# Side-chain changes in a nanobody against a YwqK family antitoxin

The target is a toxin-antitoxin system YwqK family antitoxin from Bacteroidota, possibly a single domain of it.

Target sequence: MRKILLLLLVFGLWSCTSDPYEYVELTHPDGTPQVVKYYKTEDKKVLLRKIEYHENGQKRIEGTFKNGVRDGEWNAWFADGKLWSRGHFKDGKENGLKTVWHPNGQKYYEGEVKNNERTGIWKFWDLDGNLQKEVDYDNP

Starting nanobody, numbered sequentially along the chain: QVQLQESGGGLVQPGGSLRLSCAASGTTFRAKELGWYRQAPGKERELVASIFSAANRDYAESVEGRFTISRDNVKNTLYLQMNSLKPEDTAMYYCRDEPEQSWGQGTQVTVSS

The predicted pose of the binder on its target:
């Protein structure tokens, strides 16, 4: 008595999640990426994110977009990987904490931004990390 | 007190080039973030380019590949090299010392069409 084993190929239907479309917009002279943009789809109609690179391959600028404008946290780095600046955008305008650093990694100045305008107390430090001044942009 | 003076604006044909300069007194540009801004008639002032160092520059999407920001710390001067100019680049151009948020008087760039 012979049994015939019917092998059913079951392929799982994946959810149709698609990764963002990566587009290398510019390259450095050595051919490594300089400007990389991430779009929702290959037609490049919805820009989601940008990463720019130093010639050494370290990130230079990174941030996100919403509705065609900057939105969310935006970062820039020196070539050695230390933060240069961090800011926040809402609807294409700076809104939230802004921090800028000296090249040695110490904070340079920091404060709040609302709708592109400085608000509240802004602090300024020297290269040794000593507070040099404060400016109250609500009562300058 | 910081004082900034822009120069190098003018009238140019589409596809032409200009080099803007911004001289500073009462401050040093060394180790400072600096920016060029522009304002066209009836529009808000917008960032064009910013610089911390030769390796740390950022550009508005509309000018990337055509404009170059640079500085000369010995001369205490900020530059904007503008190539492949278009009529939509017509604006008053301002430099800014970003830590102090000090503005210059501006220099007019007009690209005739």
């Amino acid at each position: 008595m012979r049994k015939i084993l019917l092998l059913l190929l079951v392929f799982g239907l994946w959810s149709c999640t698609s990764d963002p479309y990566e587009y290398v917009e510019l390259t450095h002279p050595d051919g490594t990426p300089q400007v990389v943009k991430y779009y929702k789809t290959e037609d490049k109609k919805v820009l989601l994110r940008k990463i720019e690179y130093h010639e050494n391959g370290q990130k230079r600028i990174e941030g996100t977009f919403k509705n065609g404008v900057r939105d969310g946290e935006w970062n820039a780095w020196f070539a050695d990987g230390k933060l240069w600046s961090r800011g926040h955008f809402k609807d294409g305008k700076e809104n939230g904490l802004k921090t800028v650093w000296h090249p040695n990694g110490q904070k340079y100045y920091e404060g709040e931004v609302k709708n592109n305008e400085r608000t509240g107390i802004w602090k300024f430090w020297d290269l040794d990390g000593n507070l040099q001044k404060e400016v109250d942009y609500d009562n300058p | 007190q910081v004082q900034l003076q822009e120069s190098g604006g003018g009238l140019v044909q589409p596809g032409g080039s200009l080099r803007l300069s911004c001289a500073a007194s009462g401050t040093t540009f060394r180790a400072k973030e600096l920016g060029w801004y522009r304002q066209a008639p009836g529009k808000e002032r917008e960032l064009v380019a910013s610089i911390f160092s030769a390796a740390n520059r950022d550009y508005a999407e509309s000018v990337e590949g055509r404009f170059t920001i640079s500085r000369d710390n010995v001369k205490n001067t900020l530059y904007l090299q503008m190539n492949s100019l278009k009529p939509e680049d017509t604006a008053m151009y301002y430099c800014r010392d970003e830590p102090e948020q000090s503005w210059g008087q501006g220099t007019q760039v007009t690209v005739s069409s």

All structures and binding effects described here are computed, and none has been tested by experiment.

## Trial 1: N to D at position 56

The starting nanobody is the first reference. Its N56, in CDR2, hydrogen bonds to the backbone of target W77 and lies against target F78 and W84. Changing it to D is predicted to weaken binding, and the variant cannot be placed reliably on the target. A charged group is probably costly to bury beside aromatic rings.

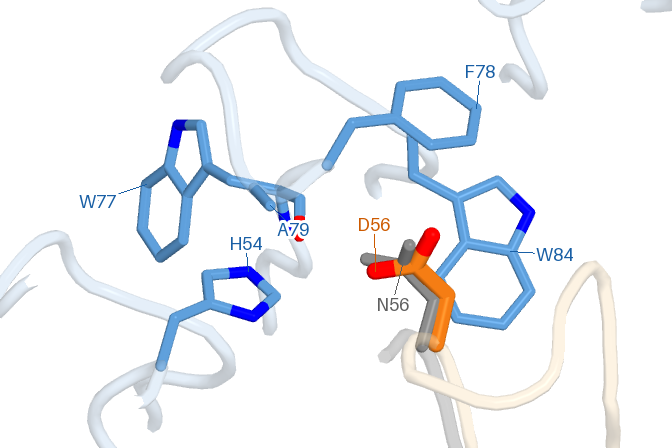
N to D at position 56 near target W77, F78 and W84, with the old side chain gray, the new one orange and target residues blue. Here and below, any dashes link polar atoms that lie close in one sampled model; a bond that most other predictions lack is treated as absent in the text.

## Trial 2: D to Y at position 58

Binder D58, in CDR2, rests on target I61 and forms a salt bridge with target R70. With Y here, predicted binding is about the same, and the reference stays.

The ring only grazes R70. Binder N56 also loses its hydrogen bond to target W77, and binder E61 its salt bridge with target K50. The contacts do not explain why these losses cost so little.

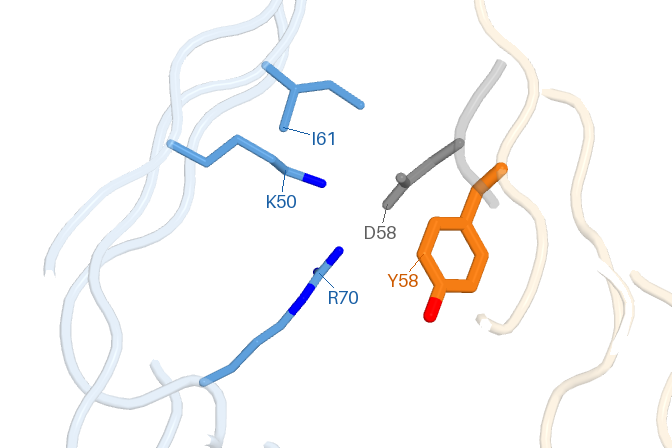
D to Y at position 58, with target K50, I61 and R70.

## Trial 3: N to A at position 56

This change removes the amide of binder N56, which bonds to the target W77 backbone beside F78 and W84. It is predicted to strengthen binding and enters the reference.

A56 gives up the hydrogen bond but still touches both rings. A methyl group probably fits this spot easily and spares the cost of stripping water from an amide.

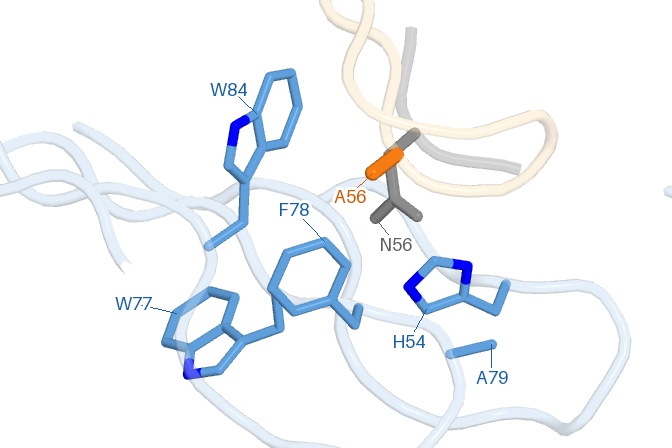
N to A at position 56, with target W77, F78 and W84.

## Trial 4: E to N at position 33

In CDR1, binder E33 lies against target W84 and hydrogen bonds to target Y109. The change to N is predicted to weaken binding.

N33 touches and hydrogen bonds to both residues, but CDR3 rearranges. Binder P99 loses target Y109 and its backbone bond to target R118, while binder Q101 moves from R118 to target V135. R118 gains a salt bridge with binder E98, along with a like-charged neighbor in binder R96. The shorter side chain may satisfy its partners only by shifting the rest of the interface.

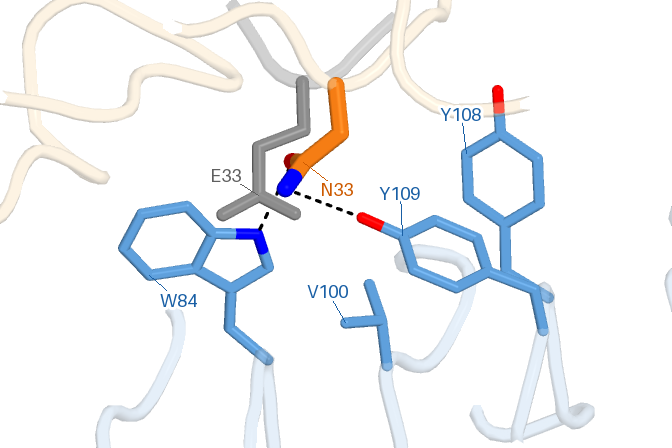
E to N at position 33, with target W84, V100, Y108 and Y109.

## Trial 5: F to L at position 52

Binder F52, in CDR2, sits among target F78, W84, V100, P103 and Y108. Putting L in its place is predicted to weaken binding.

L52 retains F78 and W84 but no longer reaches the others. Both side chains are hydrophobic, so the difference probably lies in how much of this patch a broad, flat ring can cover.

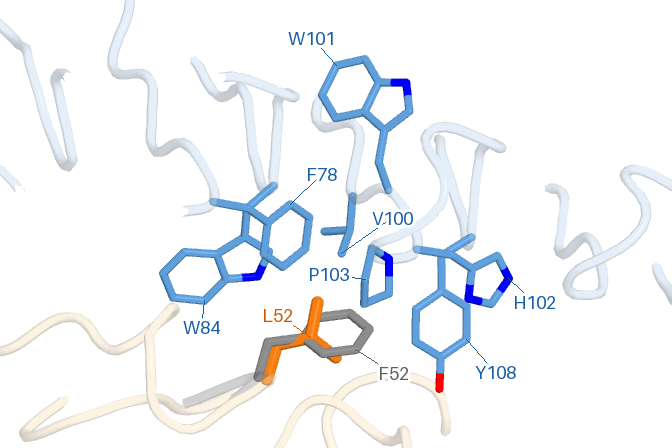
F to L at position 52, with target F78, W84, V100, P103 and Y108.

## Trial 6: E to Q at position 100

Binder E100, in CDR3, forms a salt bridge with target K133. Its change to Q is predicted to weaken binding greatly, leaving no dependable model of the complex. Q has nearly the same shape without the charge, which suggests that attraction to the lysine helps hold this loop on the target.

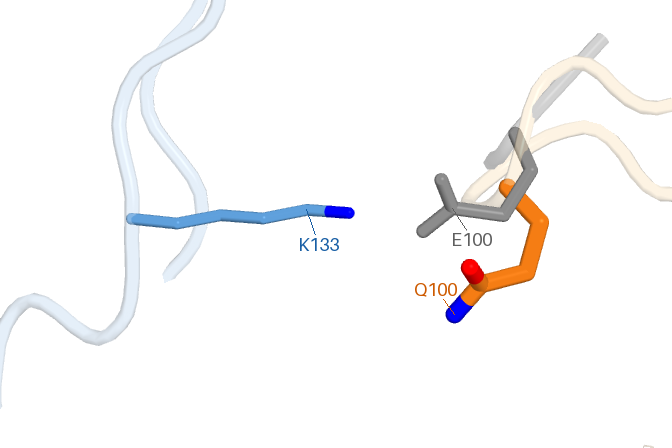
E to Q at position 100, with target K133.

## Trial 7: I to F at position 51

Binder I51, in CDR2, makes only glancing contact with target W84. With F, binding is predicted to weaken sharply, and the nanobody's placement becomes uncertain. So marginal a contact cannot account for this. The ring may instead disturb the nanobody's own packing next to F52.

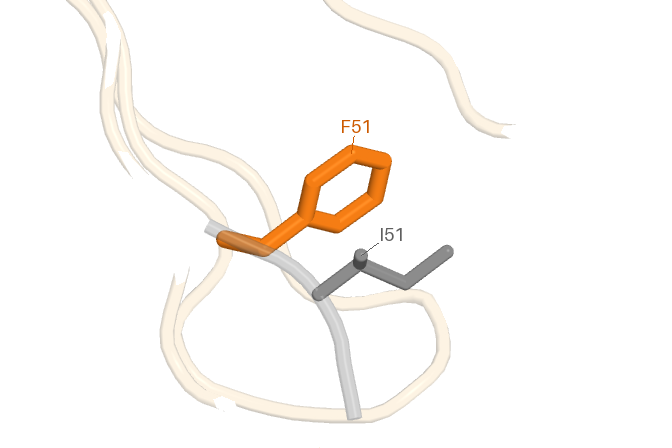
I to F at position 51, with no target residue near enough to draw.

## Trial 8: A to V at position 56

Binder A56 nestles against target F78 and W84. Enlarging it to V is predicted to weaken binding severely, and no clear binding arrangement emerges. Although V is more hydrophobic, it branches close to the backbone, where it probably crowds the rings or strains the loop.

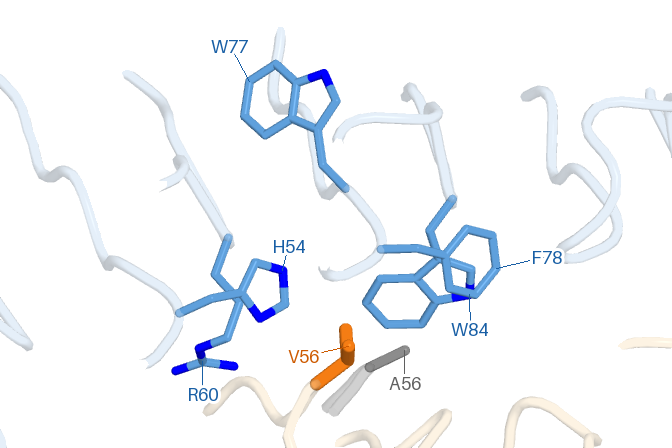
A to V at position 56, with target W77, F78 and W84.

## Trial 9: P to N at position 99

In CDR3, binder P99 lies on target Y108 and Y109, and its backbone hydrogen bonds to target R118. The change to N is predicted to weaken binding.

N99 leaves the tyrosines, bonding to R118 and, through its backbone, to target Y137. The binder's A31 gains a backbone bond to target Y108, and its E33 and R96 gain salt bridges with target K98 and E117, respectively. However, binder E33 loses target W84, binder F52 loses target P103, and binder A56 loses target F78. The new polar contacts apparently cannot repay the loss of packing and of proline's rigidity.

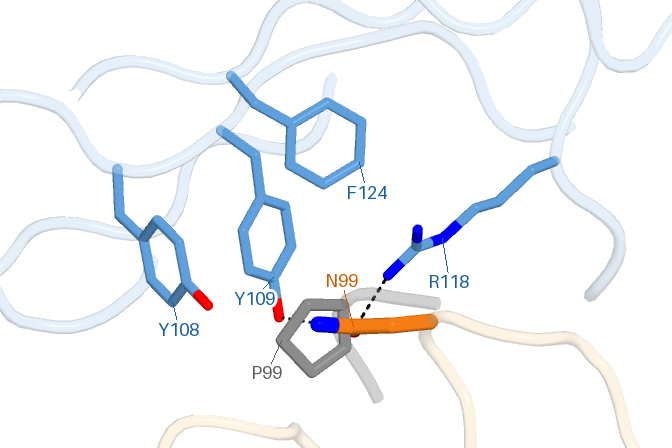
P to N at position 99, with target Y108, Y109 and R118.

## Trial 10: R to K at position 57

Binder R57, in CDR2, hydrogen bonds to target R60 through its backbone. The change to K is predicted to strengthen binding, so it joins A56 in the reference.

K57 keeps both the backbone bond and the positive charge, leaving the gain unexplained by the contacts. A slimmer side chain may simply be easier to accommodate near the target's arginine.

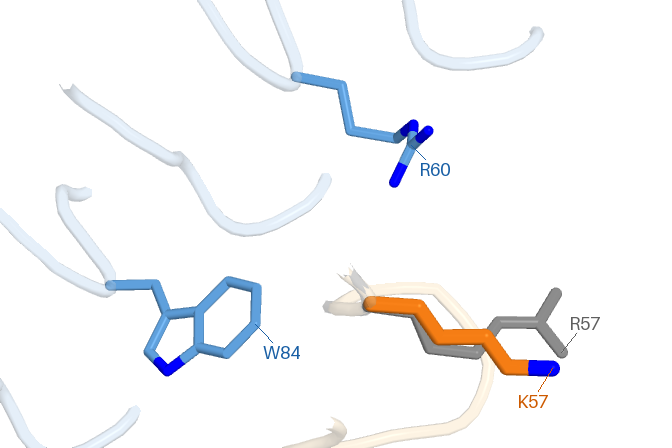
R to K at position 57, with target R60 and W84.

## Trial 11: A to Q at position 56

Here Q replaces the binder methyl group that touches target F78 and W84. The change is predicted to weaken binding greatly, and the complex cannot be modeled with confidence. Taken with N, D and V, this suggests a cramped site that prefers a residue both small and nonpolar.

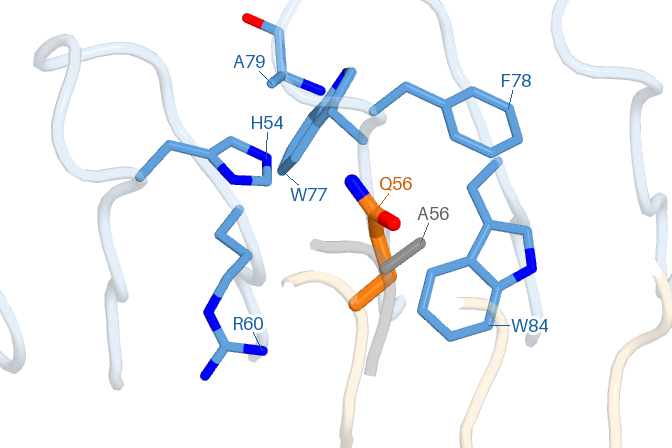
A to Q at position 56, with target R60, W77, F78 and W84.

## Trial 12: I to L at position 51

Binder I51, which just brushes target W84, becomes its isomer L. This is predicted to weaken binding by a wide margin.

L51 has no persistent contact with the target. Since F also fares badly, the particular branching of isoleucine may support the shape of CDR2, though the interface contacts cannot show this.

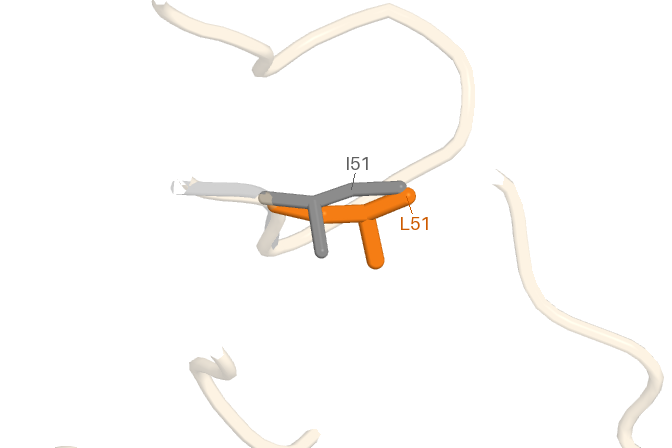
I to L at position 51, with no target residue within drawing range.

## Trial 13: P to V at position 99

V offers another nonpolar side chain where binder P99 meets target Y108, Y109 and R118. The change is predicted to weaken binding.

V99 preserves the tyrosine packing and the backbone bond to R118, and it also reaches target F124. Binder A31 adds a backbone bond to target Y108. These contacts do not explain the decline, but both V and N lack the ring that restrains the backbone, so proline may serve to preshape CDR3.

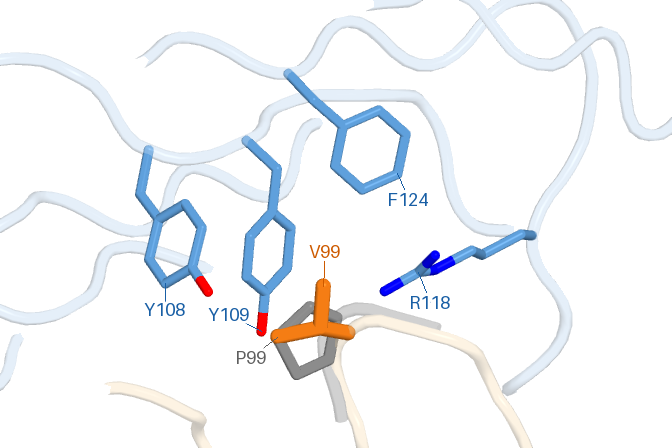
P to V at position 99, with target Y108, Y109, R118 and F124.

## Trial 14: E to D at position 33

In the current reference, binder E33 touches target W84 and V100 and hydrogen bonds to target Y109. Shortening it to D is predicted to weaken binding markedly, and the model settles on no trustworthy placement. The charge is unchanged, so reach probably matters: D may be too short to bond to Y109 with the nanobody in its usual position.

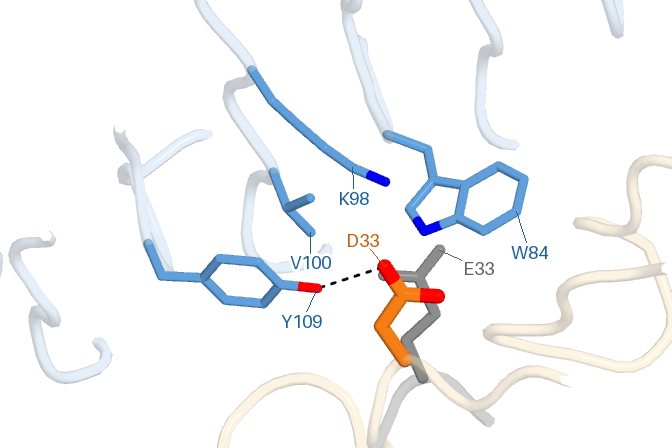
E to D at position 33, with target W84, K98, V100 and Y109.

## Trial 15: E to T at position 33

Binder E33, with its contacts to target W84, V100 and Y109, now becomes T. This change is predicted to weaken binding greatly.

T33 hydrogen bonds to W84 but misses Y109. Binder F52 loses target V100 and Y108, and binder D58 loses target W84. As with N33, target R118 pairs with binder E98 and comes close to the like charge of binder R96. All the replacements tried here are shorter than E, which again points to length.

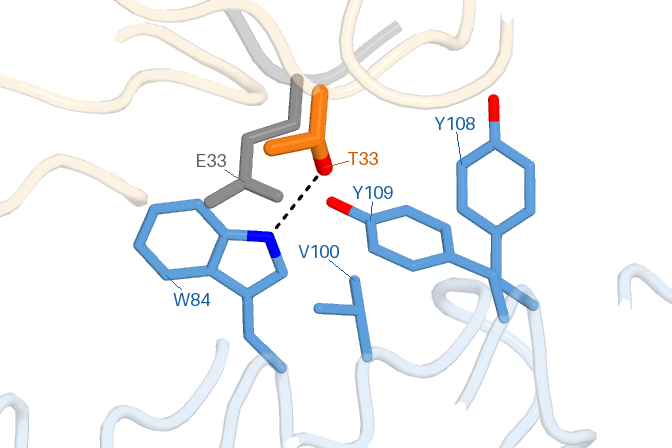
E to T at position 33, with target W84, V100, Y108 and Y109.

## Trial 16: L to F at position 34

Binder L34, in CDR1, has no lasting contact with the target. Changing it to F is predicted to strengthen binding, and the reference now carries F34, A56 and K57.

F34 also stays off the target, and binder F52 loses its contact with target V100, so the interface offers no explanation. The larger ring may improve packing within the nanobody and steady neighboring E33.

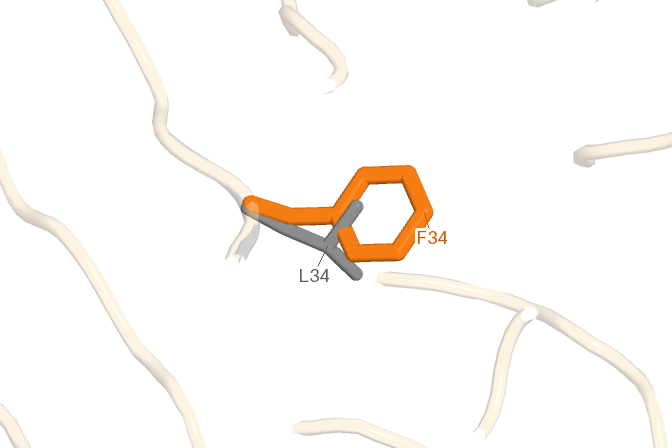
L to F at position 34, with no target residue close enough to show.

## Trial 17: A to D at position 55

Binder A55, in CDR2, lightly touches target H54, R60 and A79. The change to D is predicted to weaken binding severely, and no reliable complex results. Although R60 offers an opposite charge nearby, the carboxylate may lack the room or orientation to pair with it.

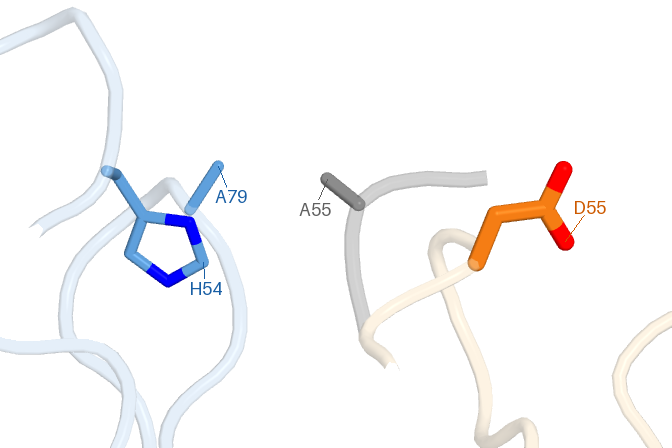
A to D at position 55, overlaid on the earlier design's pose, with target H54 and A79.

## Trial 18: D to N at position 58

Binder D58 now rests on target I61 and W84 while forming its salt bridge with target R70. With N, binding is predicted to weaken, so D is retained.

N58 keeps the packing, but the salt bridge becomes a hydrogen bond. Charge probably helps a side chain of this shape. It does not seem indispensable, since Y made little difference in the starting design, perhaps compensating through its bulk.

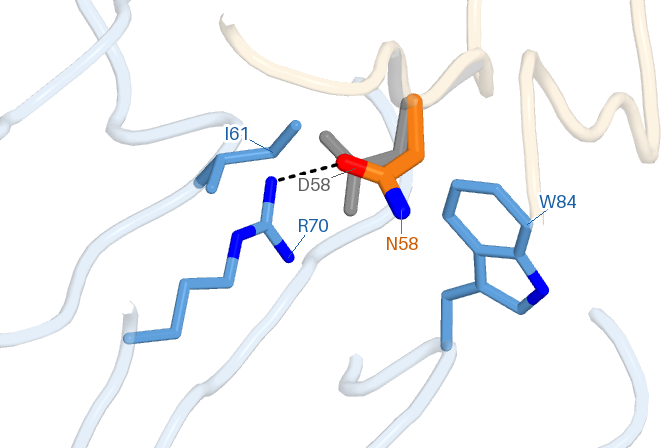
D to N at position 58, with target I61, R70 and W84.

## The resulting design

The best design combines L to F at position 34, N to A at position 56 and R to K at position 57. It is predicted to bind far more strongly than the starting nanobody, with a confidently modeled interface.

Final sequence: QVQLQESGGGLVQPGGSLRLSCAASGTTFRAKEFGWYRQAPGKERELVASIFSAAAKDYAESVEGRFTISRDNVKNTLYLQMNSLKPEDTAMYYCRDEPEQSWGQGTQVTVSS

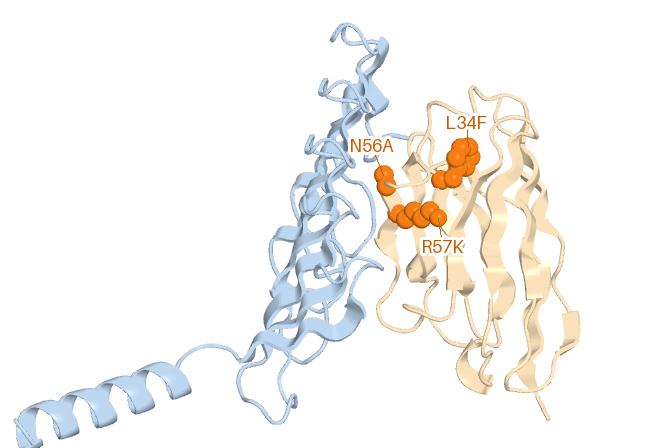
The whole final complex, with the target pale blue, the binder pale orange and the side chains that differ from the start as orange spheres.

## What this target wants from a binder

The predictions favor close coverage of the target's aromatic surface at F78, W84, Y108 and Y109. On the binder, that means a broad ring at F52, a small nonpolar residue at A56, the reach of E33 toward target Y109, and a rigid P99 against the tyrosines.

Around this patch, they favor binder acids facing target bases, especially E100 opposite K133 and, less strictly, D58 opposite R70. Binder E61 and E44 also pair with target K50 and K93, respectively, though neither was varied. Backbone hydrogen bonds join binder K57 to target R60, and binder E98 and P99 to target R118. Lysine is preferred to arginine at binder position 57, and binder I51 and F34 are favored despite little or no target contact.

The changes to avoid in the binder, according to the predictions, are shortening E33, enlarging A56, putting an acid at position 55, neutralizing E100, and replacing I51, F52 or P99, even with the hydrophobic alternatives tried here.